# Substitutions in a minibinder directed at a Pseudomonas helix-turn-helix regulator

The target was a helix-turn-helix transcriptional regulator from Pseudomonas.

Target sequence: MSTPSETPVSHVQSPFMSAAEVLAYTGYKHRPTLYTLIAHGFPAPVALGPLRSNGRASKVAWLRSEVYQWAEDQIAASRHLYDKHRGVCQPA

Starting binder sequence: SNNMSPKELAKEVLPIAREAKAKGEGSFLSAFYQISLVDEAHKISDEIEDAVFDAMEDGDFDKLIEILEGFAQ

Co-folded model of the target and the binder:
């Protein structure tokens, strides 16, 4: 059962991130922050399967691509906050 | 000096968790958000926080409610 891999190994490139992995990537300290940030544009997690009643629901995870894109968007949105021309008296 | 105790937290979030379990569907994400707002507002202990979020993220709402009921006693 051994085959040479011609494609990336899924262990390294999982499309899903756990809450712990998302915290490590973003630098946020508290797990609840990941959920409250959704109101501010952070990607919502996805269910890995159908939701059910009676306490048997699907596991949730974040899409790696969405978390990475959010980080790039935050950088782009925040750059103007650090420009020298941000003062109230000196609009450029 | 004004943190909510684990018991008070559990009593506050239990109805949220029970309603989400009863509704199913996509209601779980809204419940995660509401529980997270309560947790962030009140600086809850790591012990109850880890247990609650582990159960929620595993989709095990029976376990979530069991945990919350245990702390609410």
């Amino acid at each position: 059962m051994s085959t040479p891999s011609e494609t990336p190994v899924s262990h390294v490139q999982s499309p899903f991130m756990s809450a712990a992995e998302v915290l490590a990537y973003t630098g946020y300290k508290h797990r609840p922050t990941l959920y409250t940030l959704i109101a501010h544009g952070f990607p919502a997690p996805v269910a890995l399967g159908p939701l059910r009643s009676n306490g048997r629901a699907s596991k949730v995870a974040w899409l790696r691509s969405e978390v990475y894109q959010w980080a790039e968007d935050q950088i782009a949105a925040s750059r103007h906050l650090y420009d020298k021309h941000r003062g109230v008296c000196q609009p450029a | 000096s004004n943190n909510m105790s684990p018991k008070e937290l559990a009593k506050e979030v239990l109805p949220i968790a029970r309603e989400a379990k009863a509704k199913g569907e996509g209601s779980f994400l809204s419940a995660f958000y509401q529980i997270s707002l309560v947790d962030e507002a009140h600086k809850i202990s790591d012990e109850i926080e880890d247990a609650v979020f582990d159960a929620m993220e595993d989709g095990d709402f029976d376990k979530l409610i069991e945990i919350l009921e245990g702390f609410a006693q």

All structures and outcomes described here were computed, and none was confirmed by experiment.

## Trial 1: Phe32→Met

Predicted binding was stronger with Phe32→Met in the binder's second helix. Phenylalanine had rested against target Tyr35 and Val60, whereas methionine kept only Tyr35. Elsewhere, binder Asp62 gained a salt bridge to target Arg56. A flexible hydrophobic chain may have fitted beside the tyrosine more easily than a rigid ring. This variant became the parent, the design on which further substitutions were made.

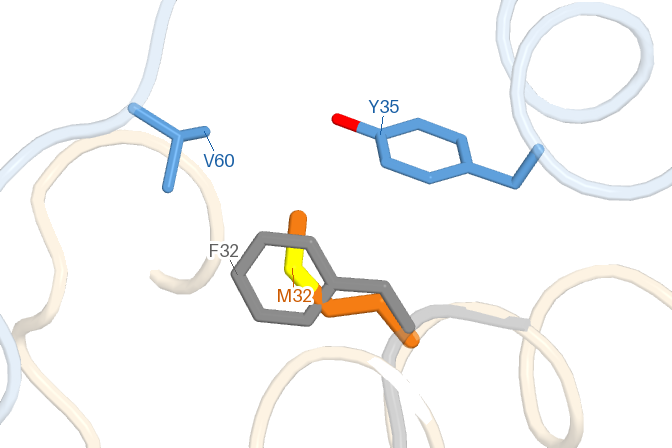
Phe32→Met beside target Tyr35 and Val60, with the old side chain gray, the new one orange and target residues blue. The close-ups each come from a single predicted structure, whose polar contacts are dashed; some don't hold up in repeat predictions, and the text doesn't count them.

## Trial 2: Glu25→Pro and Asp39→Gly

Together, Glu25→Pro and Asp39→Gly improved the modelled interface, and both were carried forward. Early in the second helix, Glu25 had touched target Leu51, while proline lay against target Ala57. Further along, glycine gave up most of the aspartate's contact with target Pro32. The salt bridge from binder Asp62 also disappeared. Proline often suits the start of a helix and may have steadied this one, but neither substitution was tested alone.

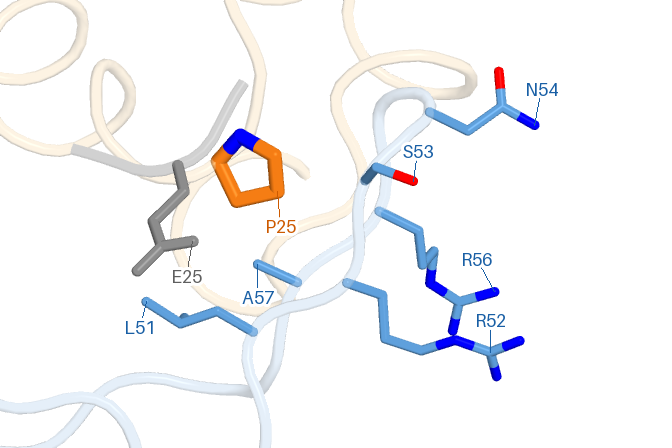
Glu25→Pro beside the target loop that includes Leu51, Ser53 and Ala57.

## Trial 3: Glu57→Val and Asp60→Tyr

Computed binding went down sharply with Glu57→Val and Asp60→Tyr, so the parent was retained. Glu57, in the binder's third helix, had formed a salt bridge with target Arg31, a hydrogen bond with target Tyr35 and a backbone hydrogen bond with target Val60. Binder Asp60, in the following loop, had lain against target Arg56. The variant could not be placed reliably on the target. Valine's inability to reproduce the glutamate's polar side-chain contacts was a plausible cause, though the tyrosine may have contributed.

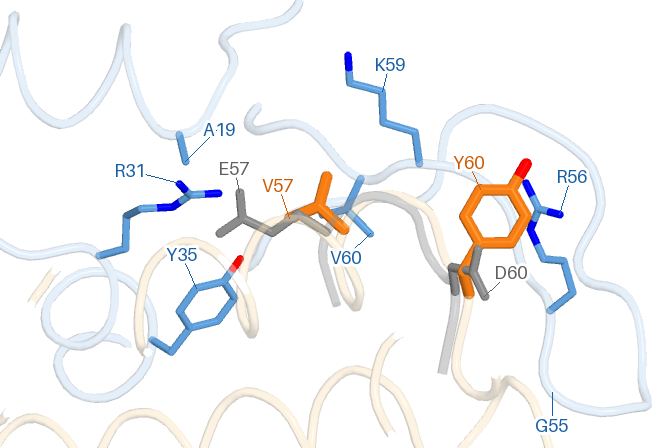
Glu57→Val and Asp60→Tyr laid onto the parent's pose, near target Arg31, Tyr35, Arg56 and Val60.

## Trial 4: Phe53→Val

Phe53→Val was predicted to destabilize the complex greatly and was discarded. From the third helix, the phenyl ring had spanned target Arg31, Pro32 and Tyr35. Valine no longer reached the tyrosine, and binder Ser36 lost contact with it too. A new backbone hydrogen bond between binder Asp50 and target Arg31 did not compensate, suggesting that this patch needed the breadth of a ring.

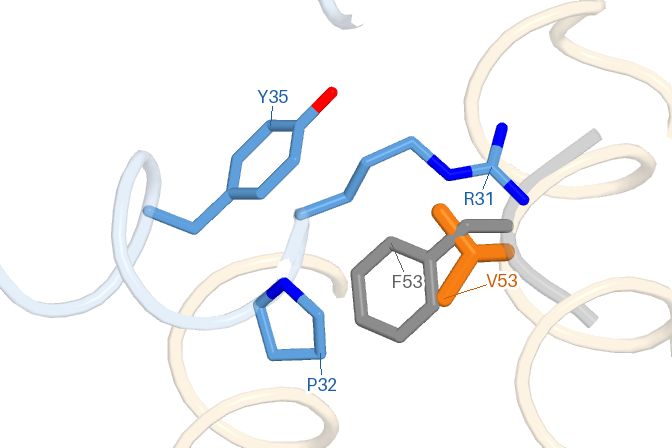
Phe53→Val with target Arg31, Pro32 and Tyr35.

## Trial 5: Asp54→Glu and Asp60→Arg

Predicted affinity decreased when Asp54→Glu was combined with Asp60→Arg, and neither was kept. Although it preserved the charge, the longer glutamate in the third helix lost the aspartate's salt bridge to target Arg31. In the loop, the new arginine still touched target Arg56 but brought a like charge close to it. Either electrostatic change could have outweighed the contact gained between binder Pro25 and target Leu51.

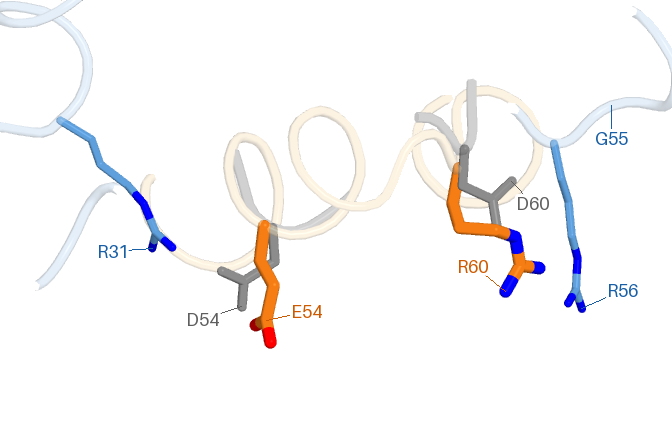
Asp54→Glu and Asp60→Arg with target Arg31, Gly55 and Arg56.

## Trial 6: Gly39→Phe

With Gly39→Phe, computed binding went up, and the variant became the parent. Glycine had scarcely reached target Pro32, whereas phenylalanine settled against it. Aromatic faces pair well with proline rings, and replacing glycine may also have firmed up the second helix. Meanwhile, binder Lys21 gained contact with target Gly55, binder Ser36 parted from target Tyr35, and binder Glu40 lost its packing with target Thr33 and its hydrogen bond to that residue's backbone.

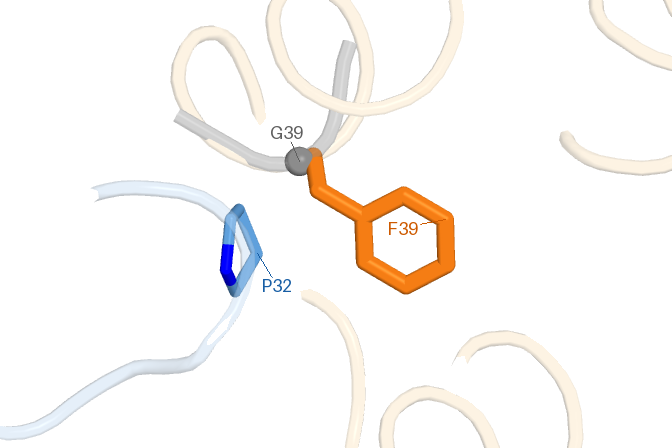
Gly39→Phe beside target Pro32.

## Trial 7: Leu29→Arg

The modelled interface deteriorated severely with Leu29→Arg, leaving the parent in place. Leucine had extended from the second helix to target Tyr35 and Pro45, but arginine only grazed target Ala44. Target Gly55 also lost its contact with binder Lys21 and its backbone hydrogen bond with binder Phe61. The largely nonpolar surface that had received leucine was probably a poor setting for a charged group.

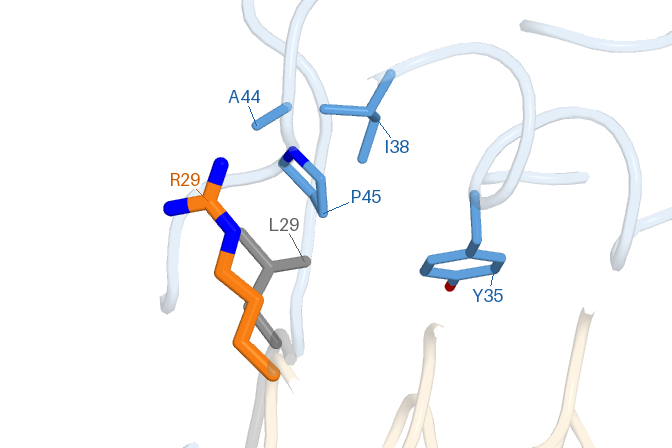
Leu29→Arg among target Tyr35, Ile38, Ala44 and Pro45.

## Trial 8: Met32→Gln and Asp60→Asn

The pairing of Met32→Gln with Asp60→Asn gave weaker predicted binding and was set aside. Glutamine still met target Tyr35, though with a more polar side chain than methionine. Neutral asparagine lost the salt bridge that Asp60 made to target Arg56 in this parent. Binder Lys21, Phe28 and Phe61 also lost interactions with target Gly55. The missing charge and the added polarity were both credible causes, and the trial could not separate them.

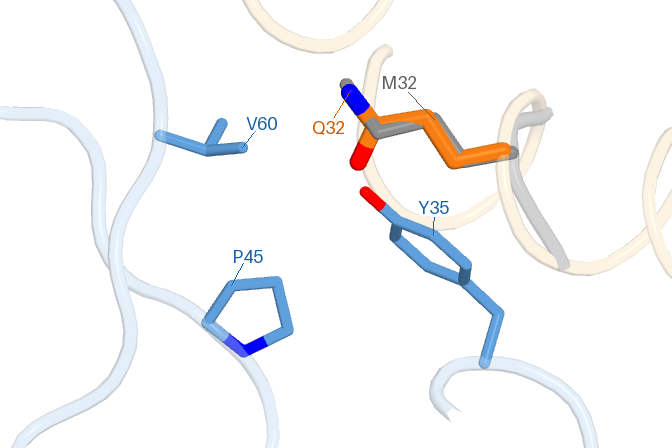
Met32→Gln with target Tyr35, Pro45 and Val60.

## Trial 9: Lys21→Gln

Lys21→Gln left predicted affinity about the same, and the parent stood. Lysine had reached from the first helix to target Gly55, while glutamine found no lasting partner. That glycine also lost its contact with binder Phe28 and its backbone hydrogen bond with binder Phe61. These interactions therefore seemed to contribute little, and their loss was unlikely to explain the preceding two results.

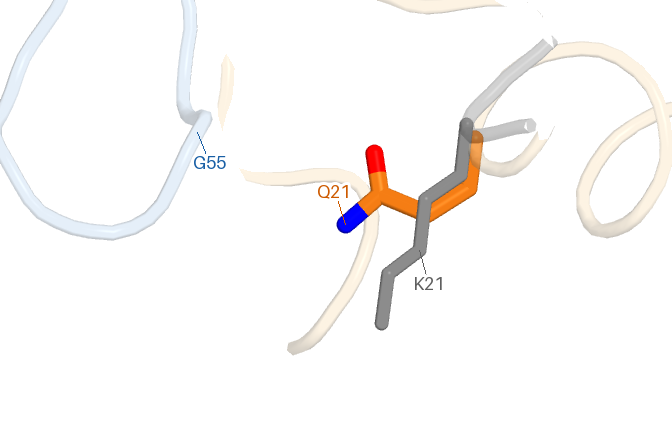
Lys21→Gln near target Gly55.

## Trial 10: Lys21→Met

Computed binding was essentially unchanged by Lys21→Met, which was not adopted. Like glutamine, methionine made no persistent contact with the target, and the backbone bond between binder Phe61 and target Gly55 was again absent. Tolerance of both polar and hydrophobic replacements suggested a peripheral position.

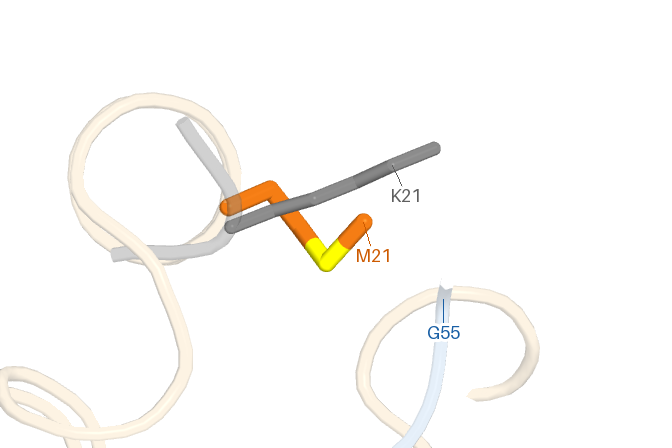
Lys21→Met near target Gly55.

## Trial 11: Phe53→Tyr

Phe53→Tyr was predicted to have little effect on the stability of the complex, so phenylalanine stayed. Tyrosine covered the same target residues, Arg31, Pro32 and Tyr35, and added a backbone hydrogen bond with the arginine, while binder Lys21 and Phe28 drew away from target Gly55. Set beside the valine result, this implied that the ring mattered and the hydroxyl offered no net benefit.

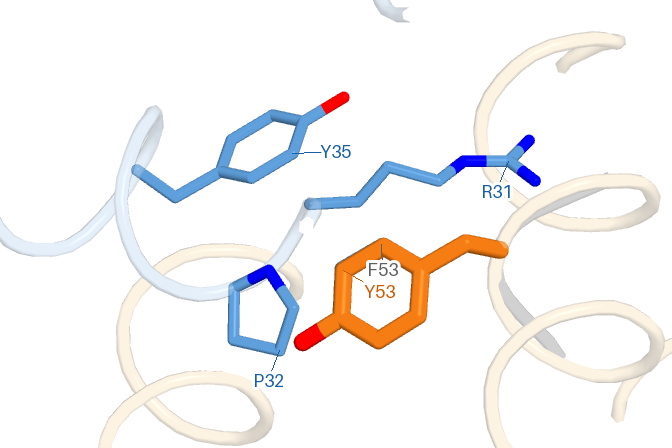
Phe53→Tyr with target Arg31, Pro32 and Tyr35.

## Trial 12: Leu29→His and Glu57→Leu

Predicted binding was far weaker with Leu29→His and Glu57→Leu, and both were dropped. The pair removed the leucine that had met target Tyr35 and Pro45, along with the carboxylate that had engaged target Arg31 and Tyr35. No dependable arrangement of the complex emerged, so the new contacts were unknown. Both positions had figured in earlier large losses, and either could have been responsible.

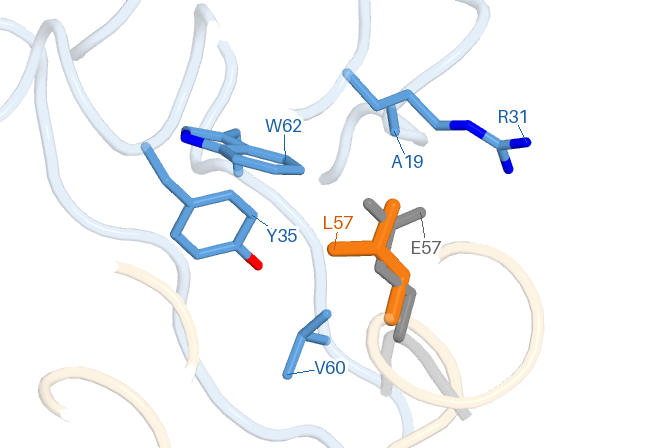
Glu57→Leu with target Arg31, Tyr35, Val60 and Trp62.

## Trial 13: Glu49→Gly and Phe61→Leu

In combination, Glu49→Gly and Phe61→Leu were predicted to destabilize the complex and were not retained. Glycine abandoned the glutamate's contact with target Pro32 and may have loosened the third helix. In the fourth helix, leucine lacked the backbone hydrogen bond to target Gly55, and binder Pro25 and Phe28 lost contacts with the same target loop. Gains elsewhere, including binder Met32 against target Val60, did not offset the loss, which could not be assigned to either substitution.

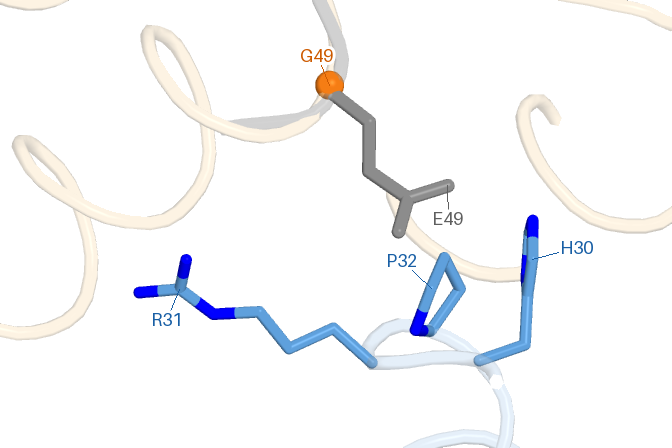
Glu49→Gly near target His30, Arg31 and Pro32.

## Trial 14: Glu57→Tyr

Predicted affinity decreased steeply with Glu57→Tyr, and the parent was kept. As with valine and leucine here, the binder's placement became uncertain, but this time no second substitution was involved. All three replacements lacked the carboxylate that had bridged target Arg31 and Tyr35, supporting the inference that this polar network anchored the binder.

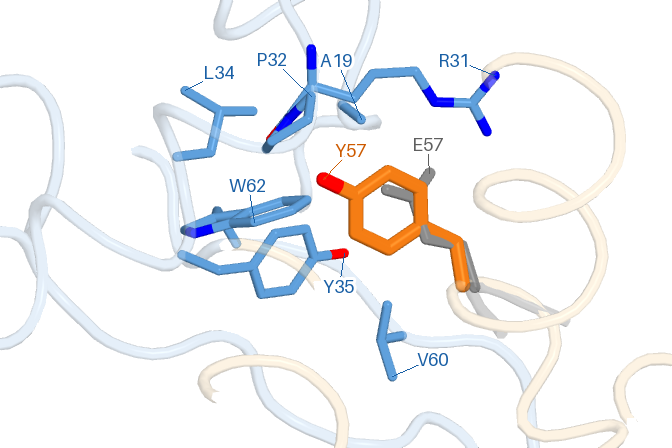
Glu57→Tyr laid onto the parent's pose, near target Arg31, Tyr35, Val60 and Trp62.

## Trial 15: Asp58→Val

Asp58→Val made no appreciable difference to predicted binding and was not carried forward. At the end of the third helix, aspartate had only skimmed target Ala57, Ser58 and Lys59. Valine formed a backbone hydrogen bond with that alanine, but binder Pro25 and Phe28 lost contact with it. These and other small rearrangements may have cancelled out.

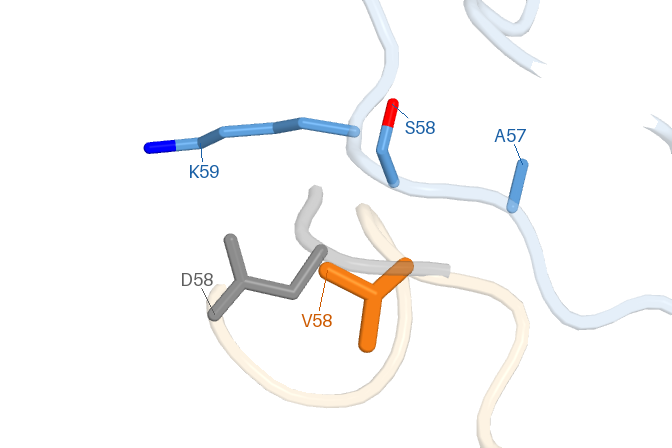
Asp58→Val beside target Ala57, Ser58 and Lys59.

## Trial 16: Leu37→Tyr

Computed binding went down with Leu37→Tyr, so leucine remained. Both side chains touched target Thr36 from the second helix, but neighbouring binder Tyr33 shifted from target Thr36 and Ala39 to target Tyr35 and Ile38. The larger ring may have crowded this neighbour, one helical turn away, out of a more favorable position.

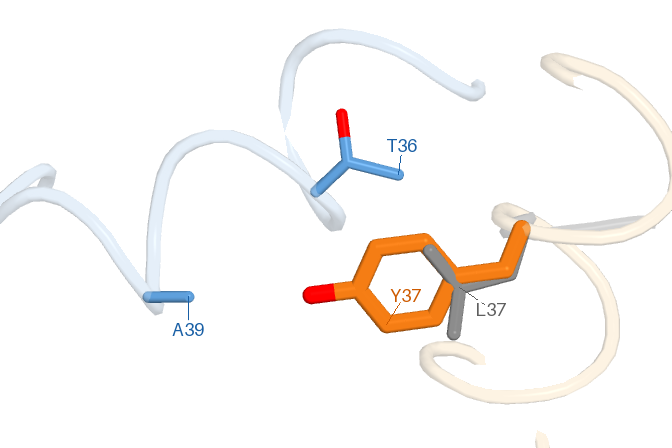
Leu37→Tyr with target Thr36 and Ala39.

## Trial 17: Asp58→Thr

With Asp58→Thr, predicted affinity held roughly steady and the parent was unchanged. Threonine, like aspartate, only brushed target Ala57 and Ser58. Binder Glu40 gained contact with target Thr33, while binder Lys21, Pro25 and Phe28 lost contacts along the target loop. As with valine, the result suggested that the charge at this position was dispensable.

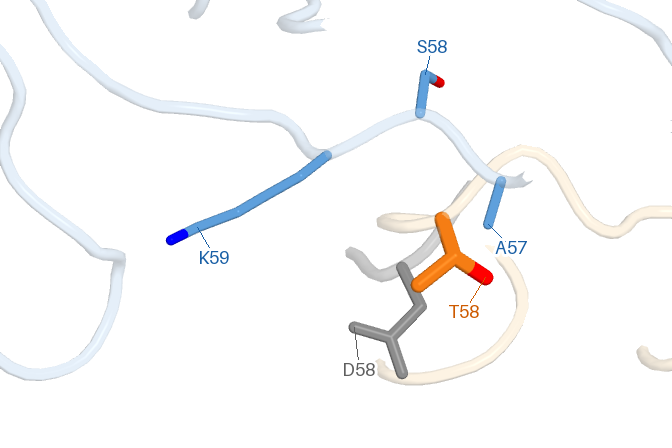
Asp58→Thr beside target Ala57, Ser58 and Lys59.

## Trial 18: Glu49→Leu

The modelled interface neither clearly improved nor deteriorated with Glu49→Leu, which was not kept. Leucine preserved the contact with target Pro32 and extended to target Arg31, and binder Glu40 gained a hydrogen bond to target His30. The added contacts brought no evident benefit, but the position apparently did not require an acid.

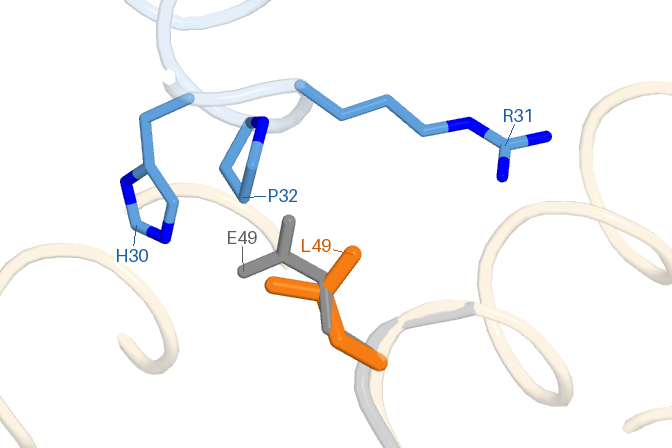
Glu49→Leu near target His30, Arg31 and Pro32.

## Trial 19: Phe61→Ser

Phe61→Ser weakened predicted binding and was rejected. Serine made only glancing contact with target Arg56 and lost the backbone hydrogen bond to target Gly55, from which binder Lys21 and Phe28 also withdrew. The contacts did not fully explain the result, since Lys21→Gln had shed the same interactions harmlessly. The phenyl ring may instead have supported the binder's own fold, a reading also compatible with the Phe61→Leu variant.

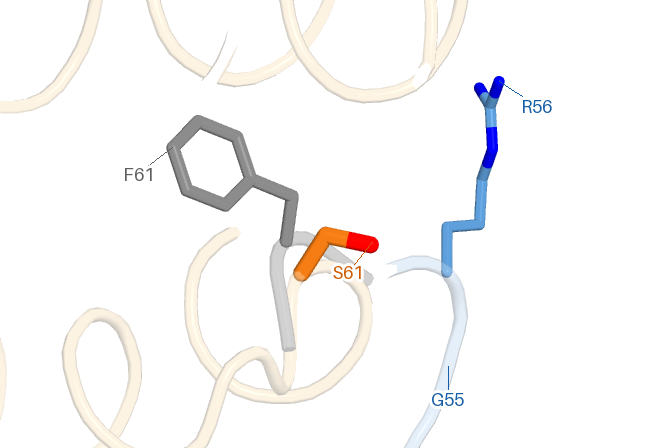
Phe61→Ser near target Gly55 and Arg56.

## The resulting design

The best design was that of trial 6, carrying Glu25→Pro, Phe32→Met and Asp39→Phe, the last by way of glycine. Its predicted binding was far stronger than that of the starting binder, and its interface was modelled with confidence.

Final binder sequence: SNNMSPKELAKEVLPIAREAKAKGPGSFLSAMYQISLVFEAHKISDEIEDAVFDAMEDGDFDKLIEILEGFAQ

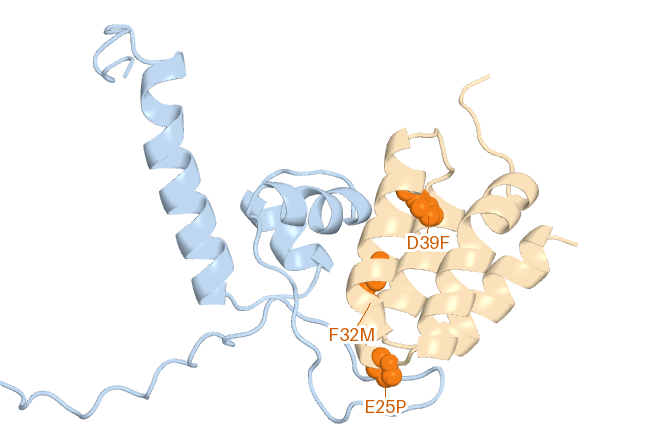
The whole final complex, with the target pale blue, the binder pale orange and side chains that differ from the start shown as orange spheres.

## What the predictions favored

The predictions favored a binder whose second and third helices gathered around target Arg31, Pro32 and Tyr35. The clearest requirements on the binder were glutamate at 57 to engage the arginine and tyrosine, an aromatic ring at 53 to span the patch, and a nonpolar side chain such as leucine at 29 against target Tyr35 and Pro45. Methionine was preferred to phenylalanine at binder position 32, and phenylalanine to glycine at 39, while Phe61 was worth preserving. Paired substitutions gave more tentative support to binder Pro25, and to binder Asp54 and Asp60 opposite target Arg31 and Arg56, respectively.

Binder positions 21 and 58 tolerated the replacements tried, and 49 accepted leucine. The changes to avoid, on these predictions, were a hydrophobic or aromatic residue at 57, a short side chain at 53, arginine at 29, tyrosine at 37, serine at 61 and, probably, any loss of the salt bridges to the target's arginines.